Substitutions in a minibinder directed at a DjlA N-terminal domain-containing protein

The target was the co-chaperone DjlA N-terminal domain-containing protein from Alphaproteobacteria.

Target sequence: MPHHQKALSAKETCTLELRFTVWQFVRLMVHLEDSGSLAPPQADLLKVWGDIWQPLDAELAQLSEQDMDAYSDMMMDQDVVIEDATPAQAQAAHKSIVEIMAIMDKAIEAGGEPDHVQDLKFERRELRQLSRKLAYMD

Starting binder sequence: MKAKIKKSENKSEKQREFAKKRFRKVLKKFRKSLKKLLKSQGLSKSELELYSSFKGFIRALIAFLER

Predicted starting complex, target first:
Amino acid sequence: MPHHQKALSAKETCTLELRFTVWQFVRLMVHLEDSGSLAPPQADLLKVWGDIWQPLDAELAQLSEQDMDAYSDMMMDQDVVIEDATPAQAQAAHKSIVEIMAIMDKAIEAGGEPDHVQDLKFERRELRQLSRKLAYMD
Amino acid sequence: MKAKIKKSENKSEKQREFAKKRFRKVLKKFRKSLKKLLKSQGLSKSELELYSSFKGFIRALIAFLER
Repeated sequence: MPHHQKALSAKETCTLELRFTVWQFVRLMVHLEDSGSLAPPQADLLKVWGDIWQPLDAELAQLSEQDMDAYSDMMMDQDVVIEDATPAQAQAAHKSIVEIMAIMDKAIEAGGEPDHVQDLKFERRELRQLSRKLAYMD
Repeated sequence: MKAKIKKSENKSEKQREFAKKRFRKVLKKFRKSLKKLLKSQGLSKSELELYSSFKGFIRALIAFLER
């Protein structure tokens, strides 16, 4: 047995598997890019997950904007799976998703065409499910 | 960092097809709204090209969804 203990660092090396639809990941990264006021863990998240975002952005940029099937396949039929996320990254993602949900809640509250409000409520429900998963990844 | 993009394993084929169909419907509504805006505003071809880039397109789509 070594003379020094490693038990105290076990939490710091804990990794998580996080899963987003490509659409959810795109919304998260765009939110981080466009927010004027990020908490430090969110800024770190943007920097670190930028390595995933940059190649994905390049791949999506090759799709014709007229090809709705290709966009739908890419966005909704595939997941971004991050196999070695830290708890801090999960918490920063959770905070960001909650912020997006708040934006959607304001739009729902403002009302409008019933068909549009229905789309907002569906998307908000999907993000709530994601938010719950992120909150329980401690 | 280890990350992959792969087919959604947590969803049935039926769930994925439903999600794709809904997304196409949102895209169709967005394009219809964009065409109407371009018609009423008289936007130039260079302004239209901003919406053809991925980042311009996706930001406009997100804004459309969240309006």

All structures and outcomes described here were computational predictions, evaluated at the binding interface, and none was measured.

The first step, with the starting binder as the parent sequence, put tyrosine in place of Arg16 and glutamate in place of Arg31, both in the first helix. Arg16 had formed a salt bridge with target Asp77, while Arg31 had hydrogen-bonded to the backbone of target Glu65 and touched Gln66 and Met68. The variant ranked far worse and was discarded. It could not be placed reliably on the target, but removing positive charge and adding a carboxylate beside acidic residues was plausibly unfavorable.

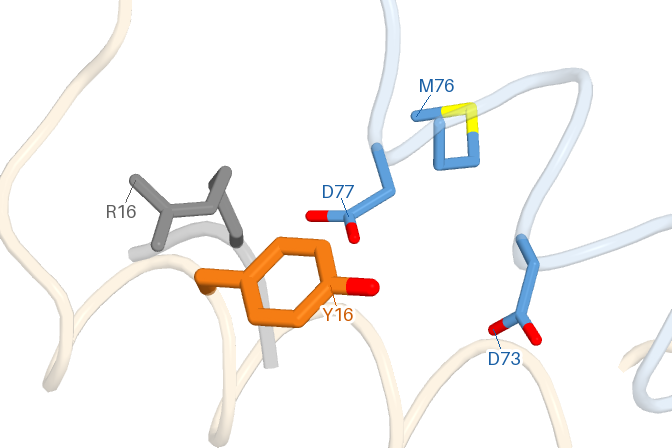
Tyrosine in place of Arg16, overlaid on the parent pose near target Asp73, Met76 and Asp77, with the old side chain gray, the new one orange and target residues blue. Throughout, dashed lines are the polar contacts of just the one model drawn; the description keeps to bonds found in a majority of the models.

The second step placed isoleucine, tryptophan and glutamate at binder Leu61, Phe64 and Arg67, respectively. In the third helix, Leu61 had rested against target Trp23 and Phe64 had grazed target His116, to which the backbone of the terminal Arg67 was hydrogen-bonded. Predicted binding was weaker, and the parent sequence was kept. Trp64 gained packing and a backbone hydrogen bond with His116, but Ile61 and Glu67 had no stable partners, losses that may have outweighed the gain.

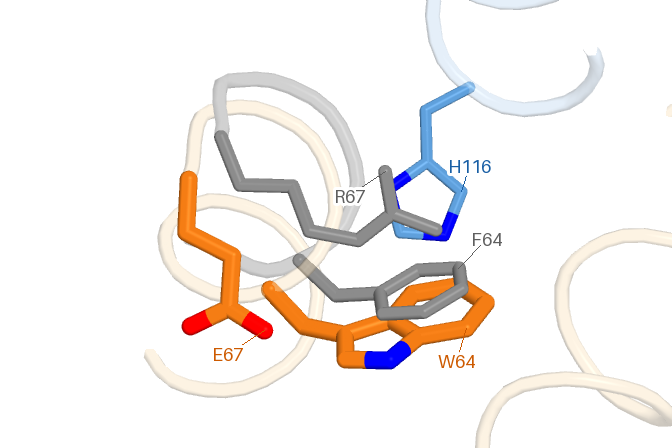
Tryptophan in place of Phe64 and glutamate in place of Arg67, with target His116.

The third step introduced isoleucine in place of Lys28, phenylalanine in place of Lys55 and methionine in place of Ile58. Lys28 had brushed target Met68; in the third helix, Lys55 had paired with target Glu33 and Asp57, and Ile58 had contacted target Met75. The set was predicted to destabilize the complex greatly and was rejected. No dependable binding geometry emerged, so the loss of the Lys55 salt bridges was only one candidate cause.

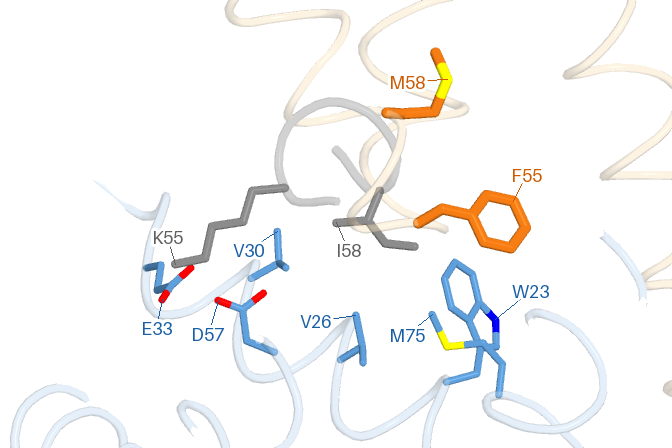
Phenylalanine in place of Lys55 and methionine in place of Ile58, overlaid on the parent pose with target Trp23, Val26, Val30, Glu33, Asp57 and Met75.

The fourth step combined aspartate in place of Phe18, arginine in place of Lys20 and tyrosine in place of Phe57. The phenylalanines had lain against target Phe122 and Tyr71, respectively, and Lys20 had formed salt bridges with target Asp73 and Asp77. The ranking was essentially unchanged, and the parent sequence remained. Arg20 preserved those bridges, as expected of a basic side chain. Asp18 lost contact while Tyr57 added target Glu65, changes that may have been small or offsetting.

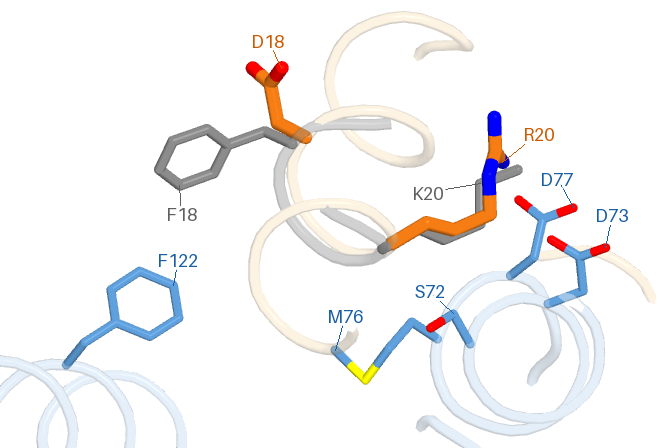
Arginine in place of Lys20 and aspartate in place of Phe18, with target Ser72, Asp73, Met76, Asp77 and Phe122.

The fifth step put arginine in place of loop residue Lys11, isoleucine in place of Val26 in the first helix and methionine in place of Phe57 in the third. Lys11 had only skimmed target Thr21 and Glu126, as Val26 had target Asp119, while Phe57 had packed against target Tyr71. The variant ranked better and became the parent sequence. Arg11 hydrogen-bonded to the backbone of target Met76, Ile26 packed against Asp119, and Met57 touched target Ser64 as well as Tyr71. Greater reach at positions 11 and 26 and flexibility at 57 may have improved the fit, although their effects were not separated.

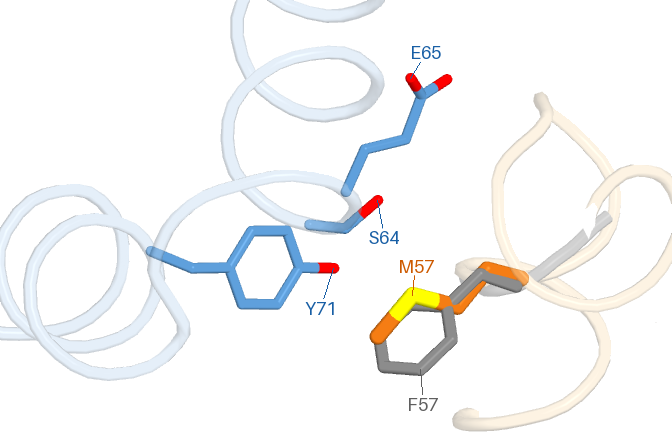
Methionine in place of Phe57, with target Ser64, Glu65 and Tyr71.

The sixth step tested lysine in place of Phe23, valine in place of Arg31 and glutamine in place of Met57. From the first helix, Phe23 had nestled among target Trp23, Tyr71, Ser72, Met75 and Met76. Arg31 had grazed target Met68, and Met57 had touched target Ser64 and Tyr71. Predicted binding was far weaker, and the set was dropped. The binder could not be positioned with confidence; a likely contributor was the cost of putting a charged lysine into a largely nonpolar patch.

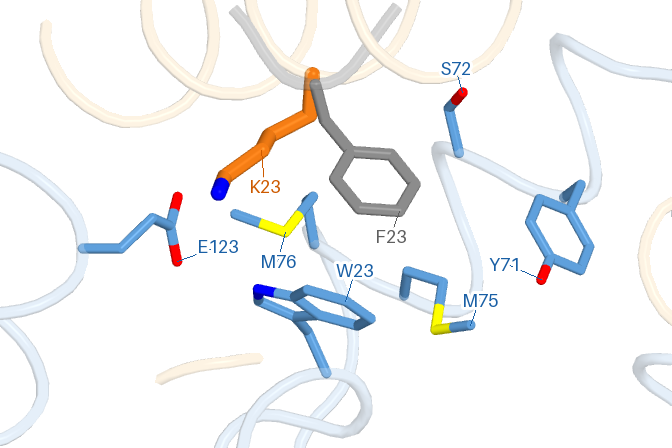
Lysine in place of Phe23, overlaid on the parent pose with target Trp23, Tyr71, Ser72, Met75, Met76 and Glu123.

The seventh step put tyrosine in place of Lys6, in the binder's strand, and asparagine in place of Ser8, just beyond it. Their backbones had paired with target Asp79 and Asp77, respectively. Lys6 had also lain against target Val81, near the like-charged Arg19, and Ser8 had hydrogen-bonded to Asp79. The variant underperformed in silico and was not retained. Backbone pairing survived, Tyr6 hydrogen-bonded to target Glu83 and Asn8 packed against Asp79, so these contacts did not explain the result. Binder Lys7 did lose a backbone hydrogen bond to target Gln78.

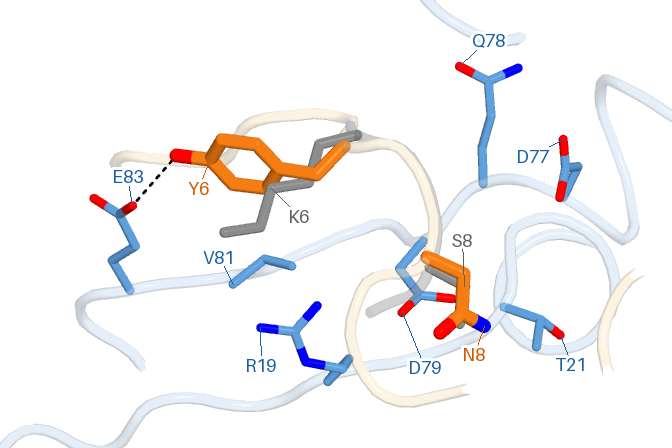
Tyrosine in place of Lys6 and asparagine in place of Ser8, with target Arg19, Thr21, Asp77, Gln78, Asp79, Val81 and Glu83.

The eighth step introduced lysine in place of both Phe64 and Arg67. Phe64 had made marginal contact with target His116, whereas Arg67 had packed against it and hydrogen-bonded to it. The pair was predicted to weaken binding greatly and was discarded. Neither lysine held a stable contact, and binder Met57 and Ile58 also lost packing, suggesting a disturbance along the third helix.

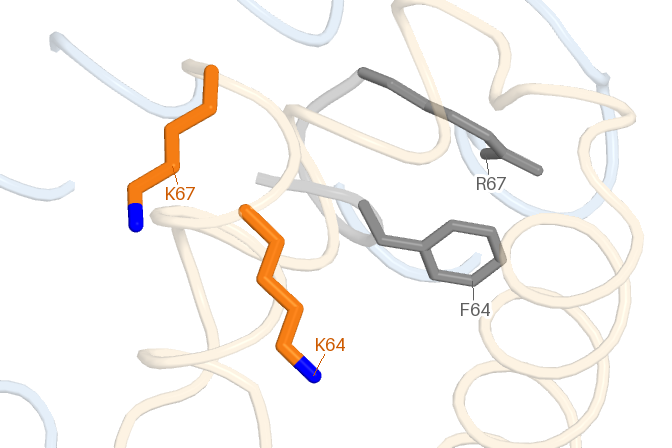
Lysine in place of Arg67 and Phe64, with the parent binder overlaid on the new pose and no target residue near enough to draw.

The ninth step put methionine in place of Lys2 and Lys29, and alanine in place of Ile26. Lys2 had bonded through its backbone to target Glu83 and Asp84, Ile26 had touched target Asp119, and Lys29 had formed salt bridges with target Asp115 and Asp119. The variant ranked worse, leaving the parent sequence unchanged. Met2 kept the backbone bonds, but Ala26 and Met29 no longer engaged the target. The first helix had probably lost useful attraction to this acidic patch.

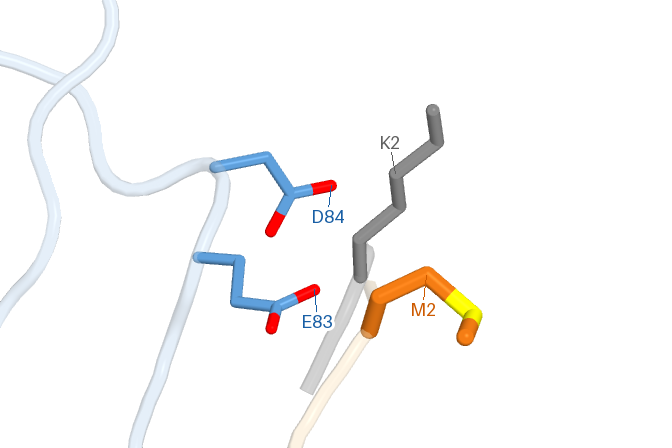
Methionine in place of Lys2, with target Glu83 and Asp84.

The tenth step paired leucine in place of Phe23 with arginine in place of Ser53. Phe23 had occupied the patch around target Met75, while Ser53, in the second helix, had no consistent partner. Predicted binding was about the same, and neither substitution was kept. Leu23 retained target Ser72, Met75 and Met76 but not Trp23 or Tyr71, and Arg53 scarcely reached target Ala61 and Glu65. A smaller hydrophobic residue seemed tolerable, perhaps helped by a new contact between binder Leu65 and target Trp23.

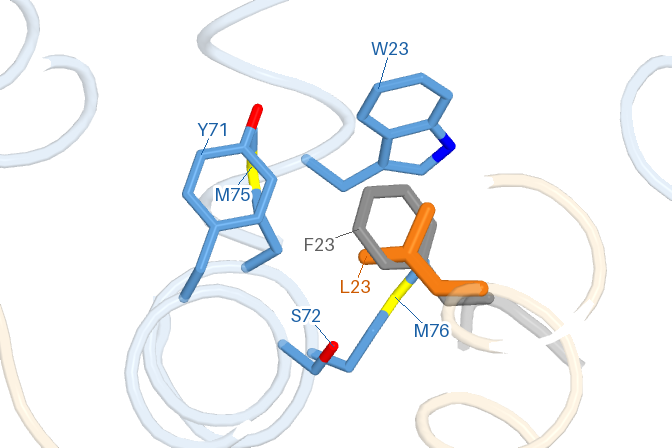
Leucine in place of Phe23, with target Trp23, Tyr71, Ser72, Met75 and Met76.

The eleventh step put isoleucine in place of Lys20, the salt-bridge partner of target Asp73 and Asp77, and lysine in place of Arg67, which had engaged target His116. These substitutions were predicted to destabilize the complex and were rejected. Ile20 touched target Met76 and Asp77 but could not form salt bridges, and Lys67 kept only its backbone hydrogen bond. Given the earlier tolerance of arginine at position 20, lost positive charge there was a plausible cause.

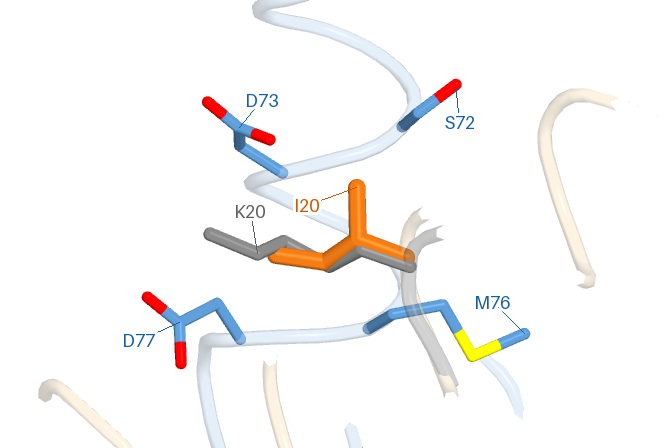
Isoleucine in place of Lys20, with target Ser72, Asp73, Met76 and Asp77.

The twelfth step restored valine in place of Ile26 and put serine in place of Arg67. The outgoing residues had contacted target Asp119 and His116, respectively. The variant ranked worse and was set aside. Val26 still touched Asp119, while Ser67 retained only the backbone bond to His116. Binder Arg22 and Leu65 lost contact with target Glu123, as they had in the preceding step, which may have contributed.

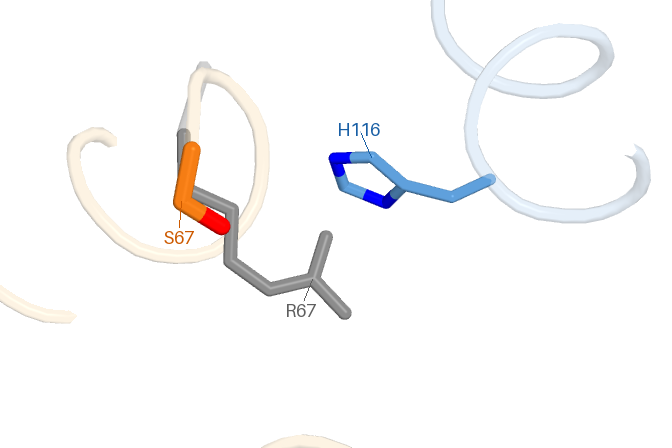
Serine in place of Arg67, with target His116.

The thirteenth step combined aspartate in place of Ala19, in the first helix, with serine in place of Arg67. Ala19 had lightly touched target Met76, and Arg67 had been held against target His116. The variant outperformed the parent sequence in silico and replaced it. Asp19 packed against Met76, and Ser67 only brushed target Ala107, His116 and Leu120. Elsewhere, binder Arg11 gained a salt bridge with target Asp79, and binder Phe64 a backbone hydrogen bond to His116. The benefit may have come from these indirect adjustments; since Ser67 had also appeared in a poorer variant, it could not be credited alone.

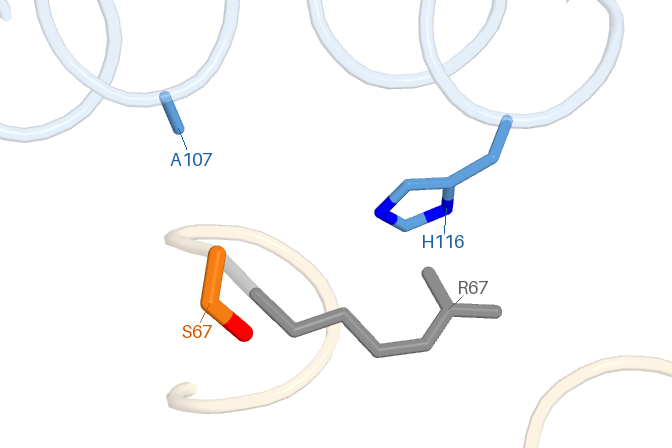
Serine in place of Arg67, with target Ala107 and His116.

The fourteenth step put aspartate in place of Arg11 and arginine in place of Phe18. Arg11 had linked the backbone of target Met76 with Asp79, and Phe18 had rested on target Phe122. Predicted binding was much weaker, and the pair was dropped. Neither new residue kept a steady contact, and binder Asp19 now lay near the like-charged target Glu126. Because losing the Phe18 contact had been tolerated in the fourth step, charge reversal at position 11 seemed the likelier cause, though Arg18 was not excluded.

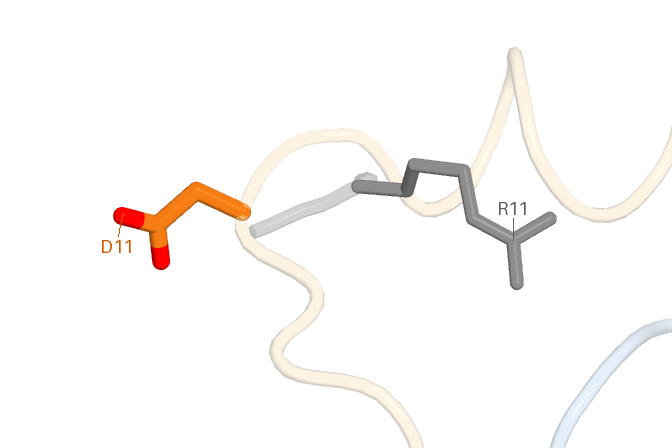
Aspartate in place of Arg11, with the parent binder overlaid on the new pose and no target residue near enough to draw.

The fifteenth step introduced leucine in place of Lys7 and asparagine in place of Ser8. Lys7 had grazed target Asp77 and Gln78, and Ser8 had hydrogen-bonded to target Asp77 and Asp79. The pair was predicted to weaken binding and was not kept. Leu7 packed against Asp77, and Asn8 kept the hydrogen bonds while packing against Asp79. Binder Arg11 lost its salt bridge to that aspartate, possibly through crowding by the larger asparagine.

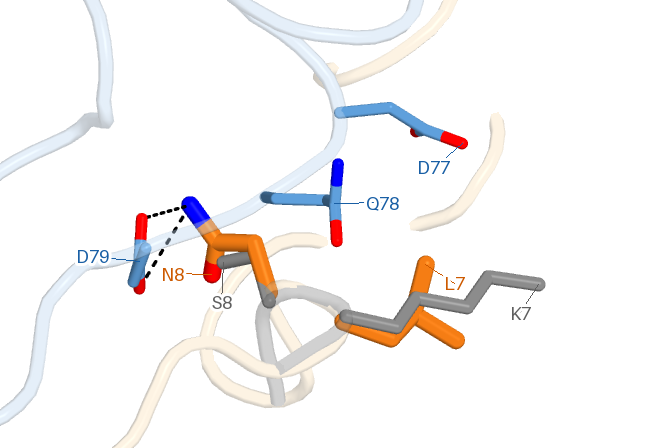
Asparagine in place of Ser8 and leucine in place of Lys7, with target Asp77, Gln78 and Asp79.

The sixteenth step put methionine in place of Leu27 and glutamine in place of Lys28, first-helix neighbors that had both touched target Met68. The variant ranked about level with the parent sequence, which was retained. Met27 shifted to target Tyr71 while Gln28 stayed on Met68, apparently an even exchange.

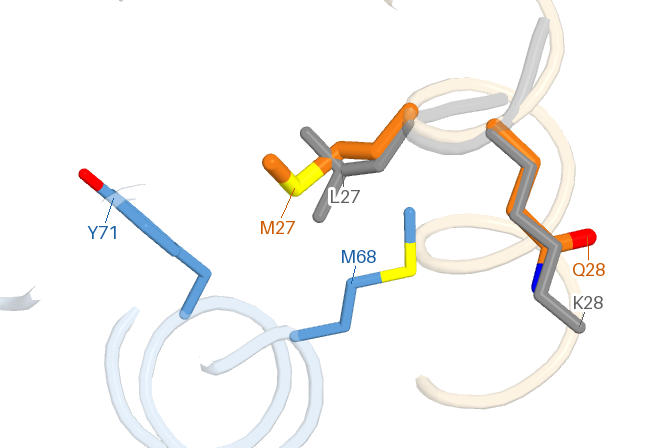
Methionine in place of Leu27 and glutamine in place of Lys28, with target Met68 and Tyr71.

The seventeenth step tested arginine in place of Leu27, alanine in place of Glu66 and glutamate in place of Ser67. Leu27 had contacted target Met68, Glu66 had formed a salt bridge with target Arg27 and touched Ile103, and Ser67 had lain loosely by target His116. The variant ranked far worse and was discarded. The new arginine still reached Met68, but Ala66 only grazed Ile103, Glu67 had no stable partner, and binder Ile62 lost target Trp23 and Val30. Removing the salt bridge may have loosened the third helix.

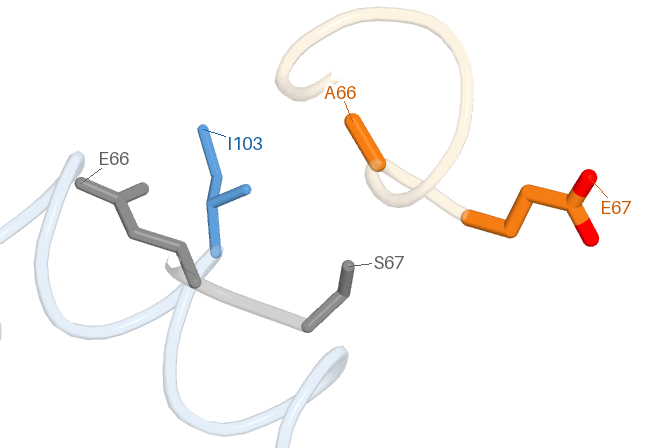
Alanine in place of Glu66 and glutamate in place of Ser67, with target Ile103 and the parent binder overlaid on the new pose.

The eighteenth step put tyrosine in place of Lys6, lysine in place of Ser8 and valine in place of Leu27. Lys6 had engaged target Asp79 and Val81, Ser8 target Asp77 and Asp79, and Leu27 target Met68. Predicted binding was weaker, and the set was rejected. Tyr6 again bonded to target Glu83, and Val27 kept Met68. Lys8 packed more broadly but lacked serine's hydrogen bond to Asp79, and binder Arg11 lost its salt bridge there, suggesting that added packing did not replace these polar interactions.

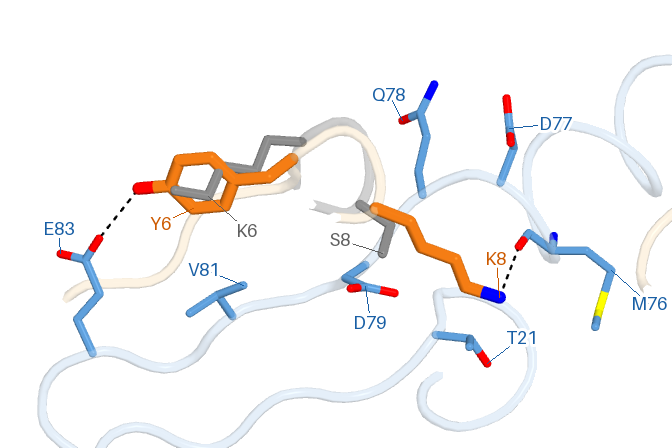
Lysine in place of Ser8 and tyrosine in place of Lys6, with target Thr21, Met76, Asp77, Gln78, Asp79, Val81 and Glu83.

The best design was that of the thirteenth step, carrying Arg11, Asp19, Ile26, Met57 and Ser67. It ranked better than the starting binder, and its interface was predicted with confidence.

Final binder sequence: MKAKIKKSENRSEKQREFDKKRFRKILKKFRKSLKKLLKSQGLSKSELELYSSFKGMIRALIAFLES

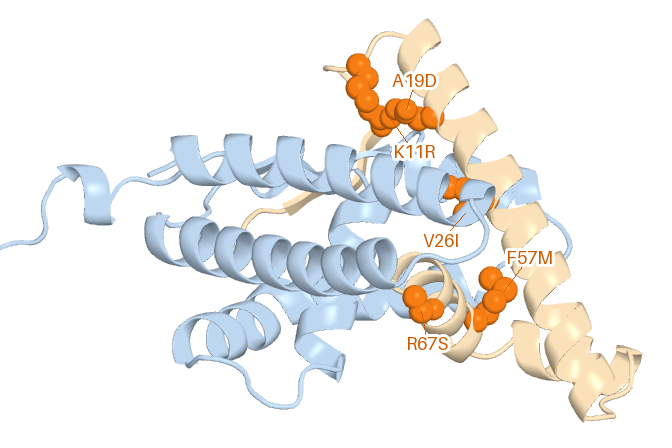
The final complex, with the target pale blue, the binder pale orange and side chains that differ from the start as orange spheres.

Overall, the predictions favored a binder that met the target's acidic surface with basic side chains: Arg11 at target Asp79, Arg16 at Asp77, lysine or arginine at position 20 at Asp73 and Asp77, Lys29 at Asp115 and Asp119, and Lys55 at Asp57. Binder Glu66 supplied the opposite pairing with target Arg27. They also favored hydrophobic residues against target Trp23, Met68, Tyr71, Met75 and Met76, namely phenylalanine or leucine at binder position 23, leucine or methionine at 27, and Ile58, Leu61 and Ile62. The binder's N-terminal segment paired its backbone with the target's, and the small Ser8 was preferred at its end.

Variants fared worse in the predictions when they removed or reversed those charges, placed lysine at binder position 23, enlarged position 8, or carried lysine or glutamate at position 67. Because every step changed several residues together, these preferences remained inferences from combinations.